Biochemist: The target is a DUF6673 domain-containing protein: MQINGVTLNFSFFDPDFEEGKKAYLKELEEISKLGDTGTEPDAIRQQCDTVKHLFDVTFGEGTGEKVCGTGHDHLLCLEAYEALLNEQIRQCERYRAVKERLGMKGTE

The starting antibody Fv is: VH: QVQLVQSGAEVKKPGSSVKVSCKASGYPSPIDWINWVRQAPGQGLEYLGIIFLQTGNANYNEKFKGRVTITADKSTSTAYMELSSLRSEDTAVYYCAREIVLGFGFRYALEVWGQGTMVTVSS VL: DVVMTQSPLSLPVTLGQPASISCRSSQSLVSSSGKSYLYWFQQRPGQSPRRLIYQASNLDSGVPDRFSGSGSGTDFTLKISRVEAEDVGVYYCMQDIQRPPTFGQGTKLEIK

The two are predicted to dock like this:
């Protein structure tokens, strides 16, 4: 996939992506627990840094800055986060659909 | 869209355990949390705990003192709640409810509920 | 735990008249962003709970606009501008600013 011109190996059902997948899911769980950090400039910077960290643990150090830029553009960071979540959804649907067409019920 | 389908009613003796299932069907979400809530006959709602389906990590209401165990089978999108050392006061309808958490304060707590599972504990 | 207190616990209402349900929390439900983590649920006889209102005042999709929520801090109100027969049931408030989430005792709405 690509986000802001950056090519990312987001292959949720590829065993070669297993370490990235585990890190992604763990960080996604932590993001879900953070709750409402507010809308002040420092909270926005924290939210942006959290999104960048998600990319770094998933794809490697420095990826968050490549995707979101070196600043704290909240729109860019939230759009990147949304794109990643939507790609996971898309891959899950494709996998389910293929398994169903092949008659492979009950397999993840 | 998303539906939560729970296992059927159960009758149990005091001291035994019960395991209730909750299968999520429809459009999957990467941030699905399944909550468990119970309601004794004629009473209010009581929170049991929550699980993140993708990791299987669960958190519990401390009130249940380790009697509740929540697990997930992500291959079938199914959450399970097991309550051990059953007492008559555990007689209740047990509900699962979906929570979508986008993070950063954006969440849809308990938006979708299962149909409920009646658990009767009698001697 | 945050204690949630509803008033009244029983609410007989004449069809077509307004109804009001109060919910009070033992702690503020307002986050640093100004959002109130207060939710309202309706449970019709024999049914699962249904969420009506999220974050104190936002109506869920498909909920009639005769329902409204208001309040901030520790005091919250659910209002029905004109009660209809289908509104019979038990109404619960819930907080989710602090784990575990906690519910009020419920308010049973009946047509008198």
């Amino acid at each position: 996939m690509q986000i802001n011109g950056v090519t990312l190996n987001f292959s949720f059902f590829d065993p070669d992506f297993e370490e990235g997948k585990k890190a992604y899911l763990k960080e996604l769980e932590e993001i879900s627990k953070l709750g409402d950090t507010g809308t002040e400039p420092d909270a926005i910077r924290q939210q942006c840094d959290t999104v960048k960290h998600l990319f770094d643990v998933t794809f490697g150090e420095g990826t968050g800055e490549k995707v979101c830029g070196t600043g704290h553009d909240h729109l860019l960071c939230l759009e990147a986060y949304e794109a990643l979540l939507n790609e996971q959804i898309r891959q899950c649907e494709r996998y389910r659909a293929v398994k169903e067409r092949l008659g492979m019920k009950g397999t993840e | 869209q998303v539906q939560l389908v729970q296992s059927g009613a159960e009758v149990k003796k005091p001291g035994s355990s019960v395991k209730v299932s909750c299968k999520a069907s429809g459009y999957p979400s990467p941030i699905d949390w399944i909550n468990w809530v119970r309601q004794a006959p004629g009473q209010g709602l009581e929170y049991l705990g929550i699980i993140f389906l993708q990791t299987g990590n669960a958190n519990y209401n401390e009130k249940f003192k380790g009697r509740v165990t929540i697990t997930a089978d992500k291959s079938t999108s199914t959450a399970y709640m097991e309550l051990s050392s059953l007492r008559s006061e555990d007689t209740a309808v047990y509900y699962c409810a979906r929570e979508i958490v986008l993070g950063f304060g954006f969440r849809y707590a308990l938006e979708v509920w299962g149909q409920g599972t009646m658990v009767t504990v009698s001697s | 735990d945050v204690v949630m207190t509803q008033s009244p616990l029983s609410l007989p209402v004449t069809l077509g008249q307004p109804a009001s349900i109060s919910c009070r929390s033992s702690q503020s439900l307002v986050s640093s962003s100004g959002k109130s983590y207060l939710y309202w649920f309706q449970q019709r006889p024999g049914q699962s709970p249904r969420r009506l209102i999220y974050q104190a005042s936002n109506l869920d999709s498909g909920v009639p606009d005769r329902f409204s929520g208001s309040g901030s801090g520790t005091d919250f109100t659910l209002k029905i501008s004109r009660v209809e027969a289908e509104d019979v049931g038990v109404y619960y408030c819930m907080q989710d600013i602090q784990r575990p989430p906690t519910f009020g005792q419920g308010t049973k709405l009946e047509i008198k």

All structures and changes in binding discussed here are computed, not measured.

With each chain numbered sequentially, what does heavy-chain F104I do?

Structural biologist: Predicted affinity is essentially unchanged. In CDR-H3, Phe104 lies against target Ile31, Gln47, Thr50, Val51 and Tyr81. The smaller isoleucine no longer reaches Thr50 or Val51, and the backbone of heavy-chain Leu102 loses its hydrogen bond to target Tyr81. The remaining hydrophobic packing may be enough, but Phe104 stays.

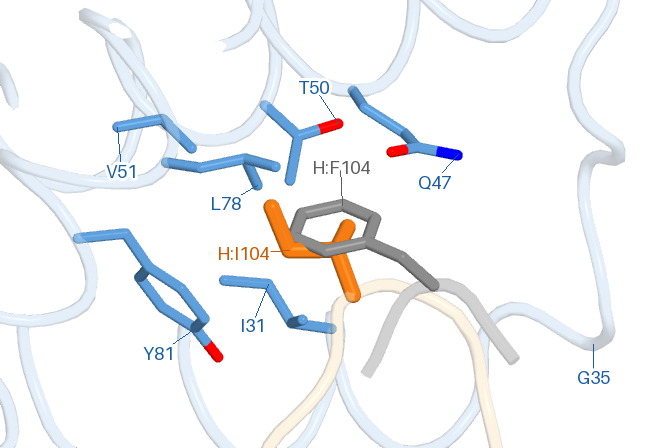
Heavy-chain F104I, with the old side chain gray, the new one orange and target residues, including Ile31, Gln47 and Tyr81, blue. In every panel, a dashed line is a polar contact in that particular model; the text follows the consensus of the predictions, so the two can differ.

Biochemist: What about heavy-chain F52W/G103A with light-chain S31P?

Structural biologist: Computed binding goes down sharply. Beforehand, heavy-chain Phe52 rests on target Glu29, heavy-chain Gly103 grazes target Ile31 and Ser32, and light-chain Ser31 hydrogen-bonds to target Asp36. The mutant cannot be placed reliably on the target, so its contacts are unknown. Added bulk or the loss of the serine hydroxyl could be responsible, and none of the substitutions is kept.

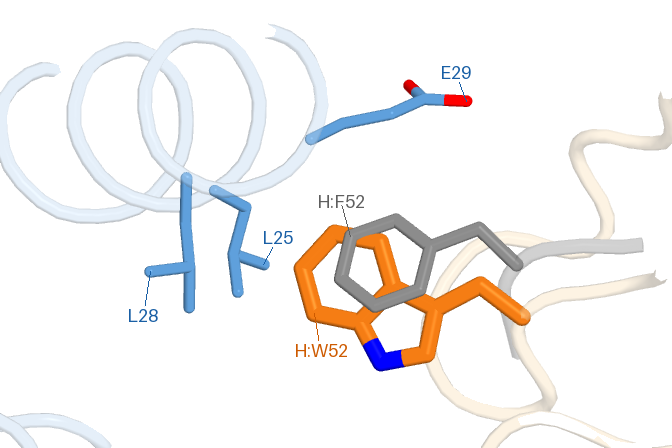
Heavy-chain F52W beside target Leu25, Leu28 and Glu29.

Biochemist: How does heavy-chain V101S fare?

Structural biologist: Predicted affinity is higher. Valine at this CDR-H3 position simply touches target Ser32. Serine keeps that contact and adds a hydrogen bond to the same residue's backbone, so a small polar side chain seems to suit the spot. This becomes the best design so far.

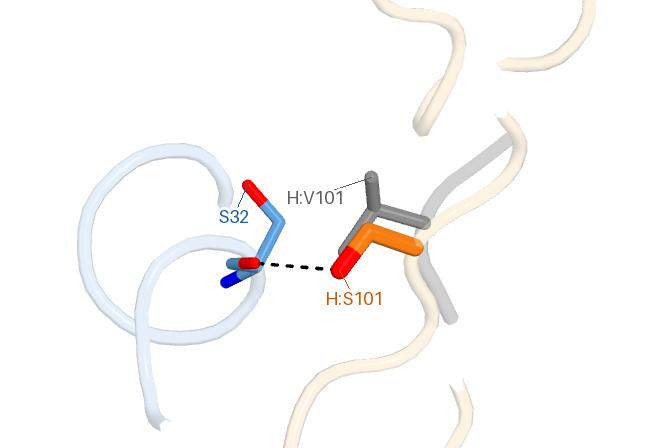
Heavy-chain V101S next to target Ser32.

Biochemist: And heavy-chain L53M/L102Q with light-chain K35R?

Structural biologist: Together they are expected to enhance affinity, and all are carried forward. In CDR-L1, Lys35 hardly reaches target Asp36, whereas arginine forms a salt bridge with it. Heavy-chain position 53 in CDR-H2 has no persistent target contact either way, and heavy-chain Gln102 keeps leucine's backbone hydrogen bond to target Tyr81.

Elsewhere, heavy-chain Gly105 gains a backbone hydrogen bond with target Leu34, while heavy-chain Pro28 and Ile31 pick up target Glu93 and Ser32, respectively. Heavy-chain Ser101 loses its contacts with target Ser32, and heavy-chain Thr55 its packing against target Glu29. With so much shifting, no single substitution can take the credit.

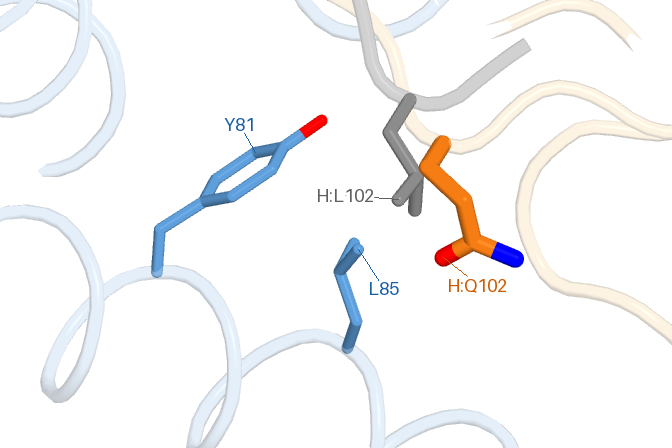
Heavy-chain L102Q with target Tyr81 and Leu85.

Biochemist: What happens with light-chain P101V?

Structural biologist: Computed binding goes up, making this the best design so far. Neither residue at this CDR-L3 position makes lasting contact with the target, but heavy-chain Arg107 gains a hydrogen bond to the backbone of target Leu34. The effect is presumably indirect, perhaps through the way the neighbouring CDR-H3 settles.

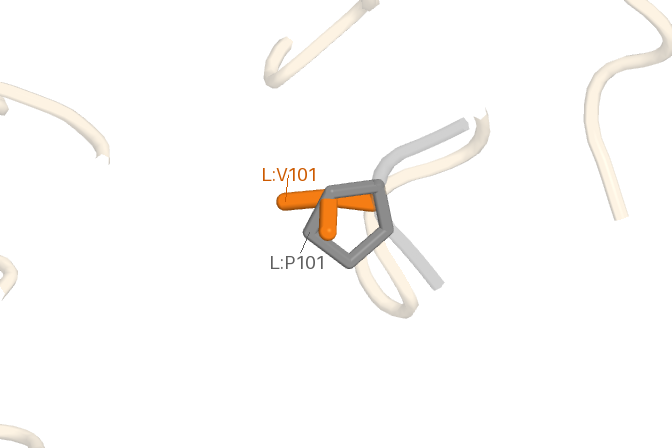
Light-chain P101V, with no target residue near enough to draw.

Biochemist: What does heavy-chain I31L give?

Structural biologist: Predicted affinity stays about level. Both isomers pack from CDR-H1 against target Leu28 and Ser32, which suggests that either shape fits. Heavy-chain Phe52 gains contact with target Leu28, and heavy-chain Ser101 with target Ser32, without evident benefit. Isoleucine is retained.

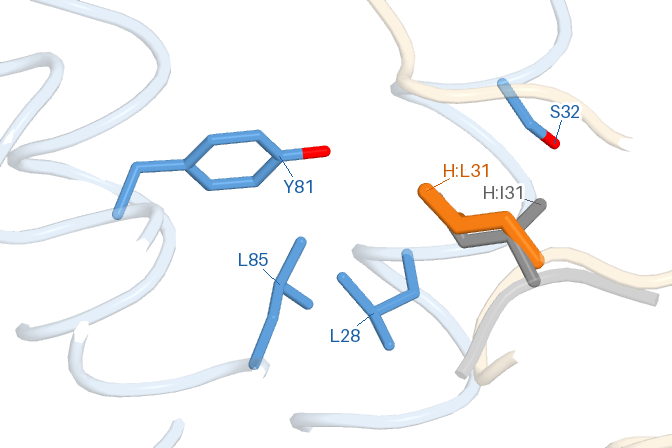
Heavy-chain I31L among target Leu28, Ser32, Tyr81 and Leu85.

Biochemist: And heavy-chain G103Q?

Structural biologist: The predicted effect is strongly negative, so glycine stays. Gly103 only brushes target Ile31, Ser32 and Tyr81, and glutamine finds no stable contact. Its neighbours suffer: heavy-chain Gln102 loses its backbone hydrogen bond to target Tyr81, and heavy-chain Phe104 loses both a backbone hydrogen bond with target Ile31 and packing against target Leu34. Having no side chain probably lets glycine bring this loop close enough for those bonds.

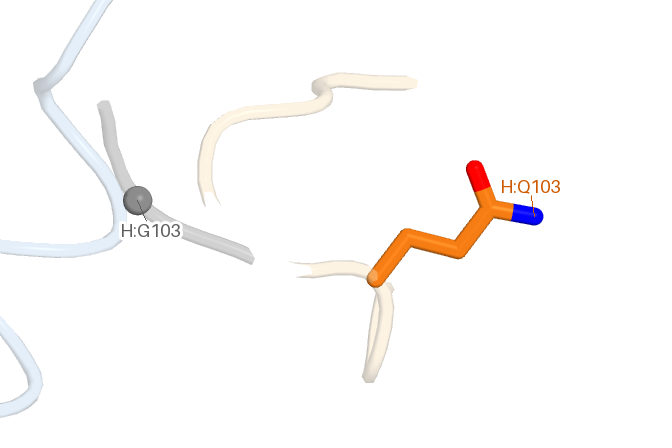
Heavy-chain G103Q, with the old binder laid onto the new pose and no target residue near enough to draw.

Biochemist: What about heavy-chain F52W by itself?

Structural biologist: Predicted affinity is much lower. In CDR-H2, the larger ring reaches target Leu25 and Leu28 as well as Glu29. Heavy-chain Tyr27 also meets target Arg96, and light-chain Ser32 bonds to the backbone of target Asp36 and Thr37. However, heavy-chain Pro30 loses target Leu85, and heavy-chain Ile31 loses target Leu28 and Ser32. Tryptophan seems to displace CDR-H1 packing that is worth more than the new contacts, and Phe52 remains.

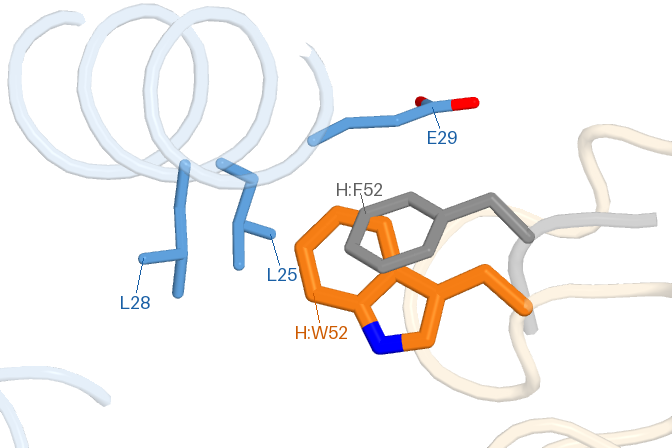
Heavy-chain F52W with target Leu25, Leu28 and Glu29.

Biochemist: What does the reversion, light-chain R35K, do?

Structural biologist: Computed binding hardly moves. The salt bridge to target Asp36 gives way to a glancing contact, while light-chain Ser32 gains a backbone hydrogen bond with that aspartate. Either this compensates, or the salt bridge contributes little, as is common near solvent. Arg35 is kept, though it appears dispensable here.

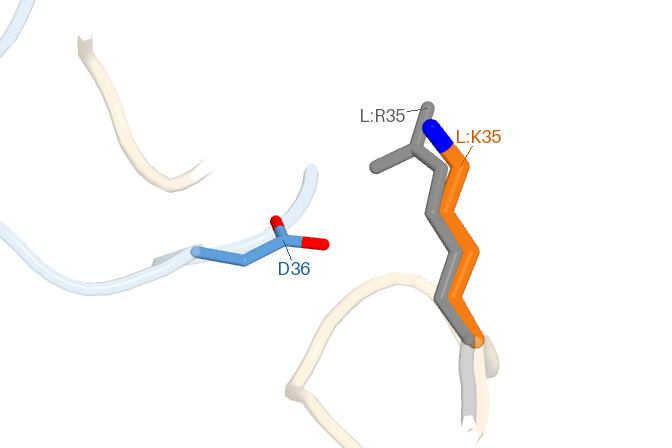
Light-chain R35K beside target Asp36.

Biochemist: How about light-chain S33G?

Structural biologist: Predicted affinity increases, and this is now the best design so far. Serine's hydrogen bond to target Asp36 is replaced by one between the two backbones. Light-chain Ser31 switches its hydrogen bond to the aspartate's backbone, light-chain Tyr37 bonds there too, and light-chain Arg35 packs against the residue, although light-chain Ser32 loses its packing on target Thr37. Glycine's flexibility may let CDR-L1 fit more closely around this target loop.

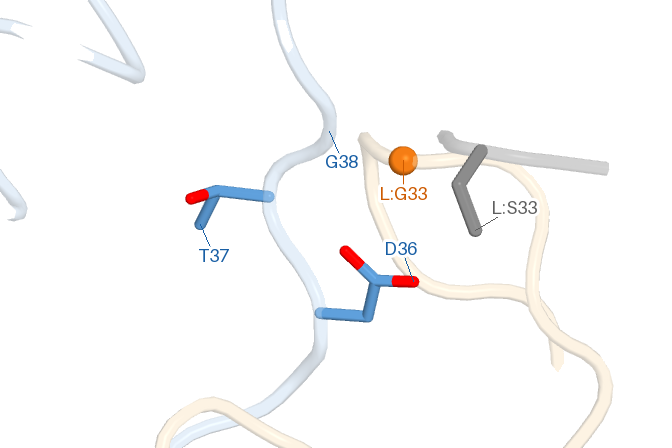
Light-chain S33G alongside target Asp36, Thr37 and Gly38.

Biochemist: And next door, light-chain S32Y?

Structural biologist: That is expected to reduce affinity. Serine only skims target Asp36 and Thr37, whereas tyrosine makes a backbone hydrogen bond with the former and leans on the latter. Heavy-chain Tyr27 and Ser75 also gain contacts with target Glu93 and Thr107, respectively. Light-chain Ser31 does lose its bond to the target Asp36 backbone, but the contacts do not clearly explain the decline. Serine stays.

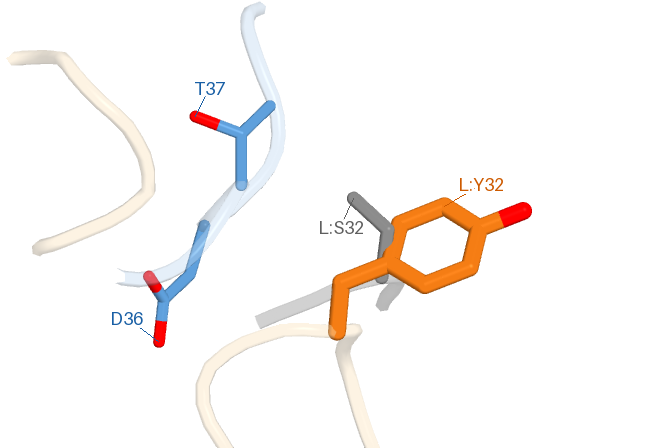
Light-chain S32Y near target Asp36 and Thr37.

Biochemist: What comes of heavy-chain G105N?

Structural biologist: Predicted affinity decreases steeply. Asparagine touches target Asp36 and hydrogen-bonds to the backbone of target Thr37, but glycine's backbone bond with target Leu34 disappears. So do the bonds from heavy-chain Phe104 and Arg107 to the backbone of target Ile31 and Leu34. A side chain here probably pulls CDR-H3 out of alignment, and the mutant is set aside.

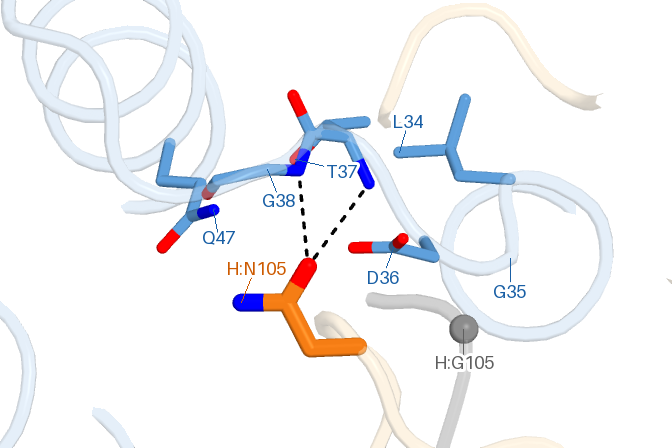
Heavy-chain G105N with target Leu34 through Gly38 and Gln47.

Biochemist: What about heavy-chain P30W/F106R with light-chain G33I?

Structural biologist: Computed binding goes far down, and none is retained. Heavy-chain Pro30 contacts target Leu85 and Ile89, while tryptophan keeps only Ile89. Heavy-chain Phe106 rests against target Asp36, but arginine holds no contact despite its complementary charge. Light-chain Ile33 trades glycine's backbone bond for packing along target Asp36 to Gly38. Heavy-chain Ile31 also loses target Leu28, and heavy-chain Phe104 and Gly105 lose their backbone bonds. The damage cannot be assigned to one substitution.

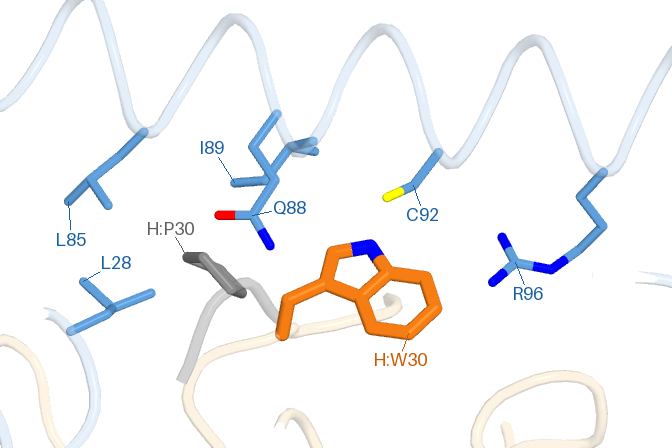
Heavy-chain P30W amid target residues including Leu85, Gln88 and Ile89.

Biochemist: How does heavy-chain I31L behave with light-chain Gly33 in place?

Structural biologist: The predicted effect is again neutral. Leucine preserves the packing against target Leu28 and Ser32, while heavy-chain Tyr27 and Phe52 add contacts with target Glu93 and Leu28, respectively. The two aliphatic residues look interchangeable, and isoleucine stays.

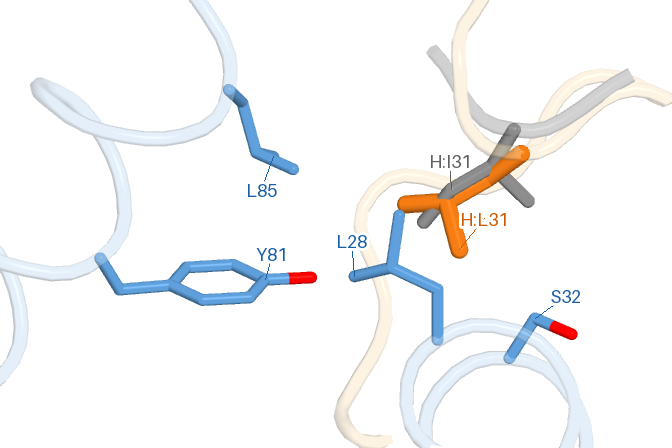
Heavy-chain I31L with target Leu28, Ser32, Tyr81 and Leu85.

Biochemist: And heavy-chain G105L/R107F with light-chain S32K?

Structural biologist: Predicted affinity is lower. Both heavy-chain positions lose their hydrogen bonds to the backbone of target Leu34: leucine just grazes target Gly35 and Asp36, and phenylalanine has no consistent partner. Heavy-chain Phe104 loses its backbone bond with target Ile31 and its contact with target Leu34.

Light-chain Lys32 and Tyr37 gain packing on target Thr37 and Asp36, respectively, and light-chain Ser31 moves its bond from the aspartate's backbone to its side chain. The CDR-H3 losses resemble those with G105N, so removing glycine may contribute, though this mutant does not isolate it. It is not carried forward.

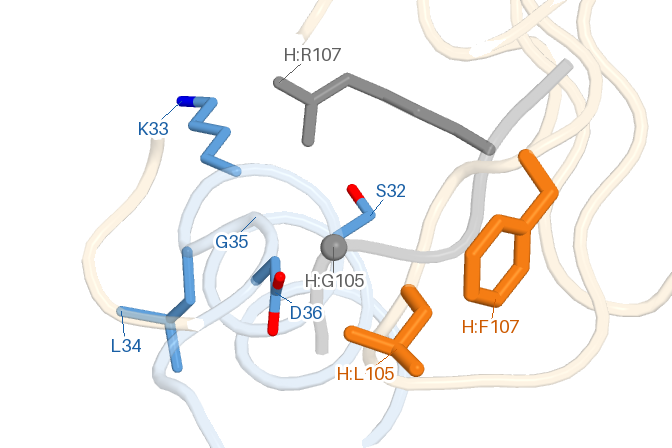
Heavy-chain G105L/R107F beside target Ser32 through Asp36.

Biochemist: What does heavy-chain G103P do?

Structural biologist: Computed binding goes down, so Gly103 is kept. Proline packs against target Tyr81, which glycine only brushes, but heavy-chain Gln102 and Phe104 lose their contacts with that tyrosine, and Phe104 loses its backbone bond with target Ile31. New bonds from heavy-chain Arg107 and light-chain Ser32 to the backbone of target Lys33 and Asp36 apparently fail to compensate. As with glutamine, replacing glycine seems to unseat its neighbours.

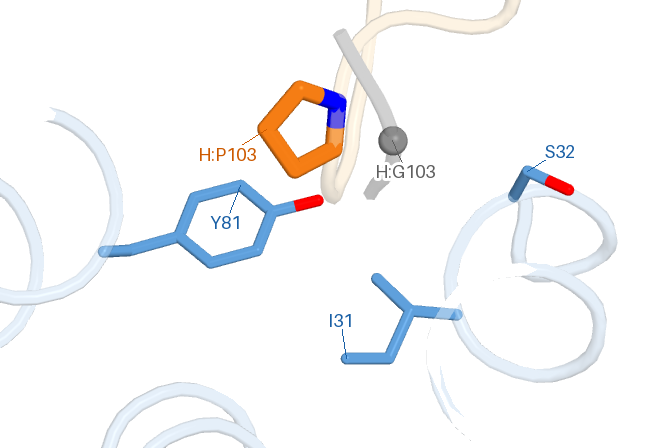
Heavy-chain G103P with target Ile31, Ser32 and Tyr81.

Biochemist: Which design is best overall?

Structural biologist: The one carrying heavy-chain L53M/V101S/L102Q and light-chain S33G/K35R/P101V. Its predicted affinity is much higher than that of the starting antibody, and its interface is modelled with confidence.

Its sequence is: VH: QVQLVQSGAEVKKPGSSVKVSCKASGYPSPIDWINWVRQAPGQGLEYLGIIFMQTGNANYNEKFKGRVTITADKSTSTAYMELSSLRSEDTAVYYCAREISQGFGFRYALEVWGQGTMVTVSS VL: DVVMTQSPLSLPVTLGQPASISCRSSQSLVSSGGRSYLYWFQQRPGQSPRRLIYQASNLDSGVPDRFSGSGSGTDFTLKISRVEAEDVGVYYCMQDIQRPVTFGQGTKLEIK

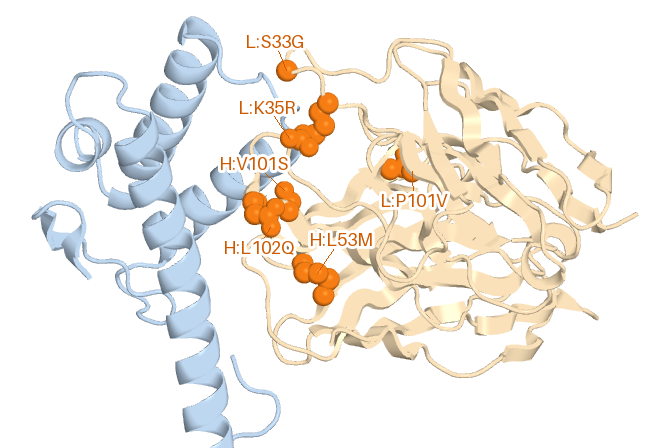
The whole final complex, with the target pale blue, the binder pale orange and side chains that differ from the start as orange spheres.

Biochemist: So what does this target want from a binder?

Structural biologist: The predictions favor loops that hydrogen-bond to the target backbone at Ile31, Leu34 and Asp36. In CDR-H3, that means glycine at heavy-chain positions 103 and 105, flanking a hydrophobic residue at 104, where phenylalanine and isoleucine fare alike. Heavy-chain Arg107 supplies another such bond. Serine is favored over valine at heavy-chain position 101, and valine over proline at light-chain position 101, the latter probably indirectly.

Around target Asp36, they favor light-chain Gly33, supported by hydrogen bonds from light-chain Ser31 and Tyr37, with either arginine or lysine at position 35. On the target helices, heavy-chain Pro30 and an isoleucine or leucine at 31 cover target Leu28, Leu85 and Ile89, while heavy-chain Trp33, Phe52, Thr55 and Asn57 surround target Glu29.

The predictions argue against replacing either of those CDR-H3 glycines, and against tryptophan at heavy-chain position 52 or tyrosine at light-chain position 32. Larger side chains often add contacts here, yet predicted affinity tends to fall when they cost existing backbone bonds or hydrophobic packing.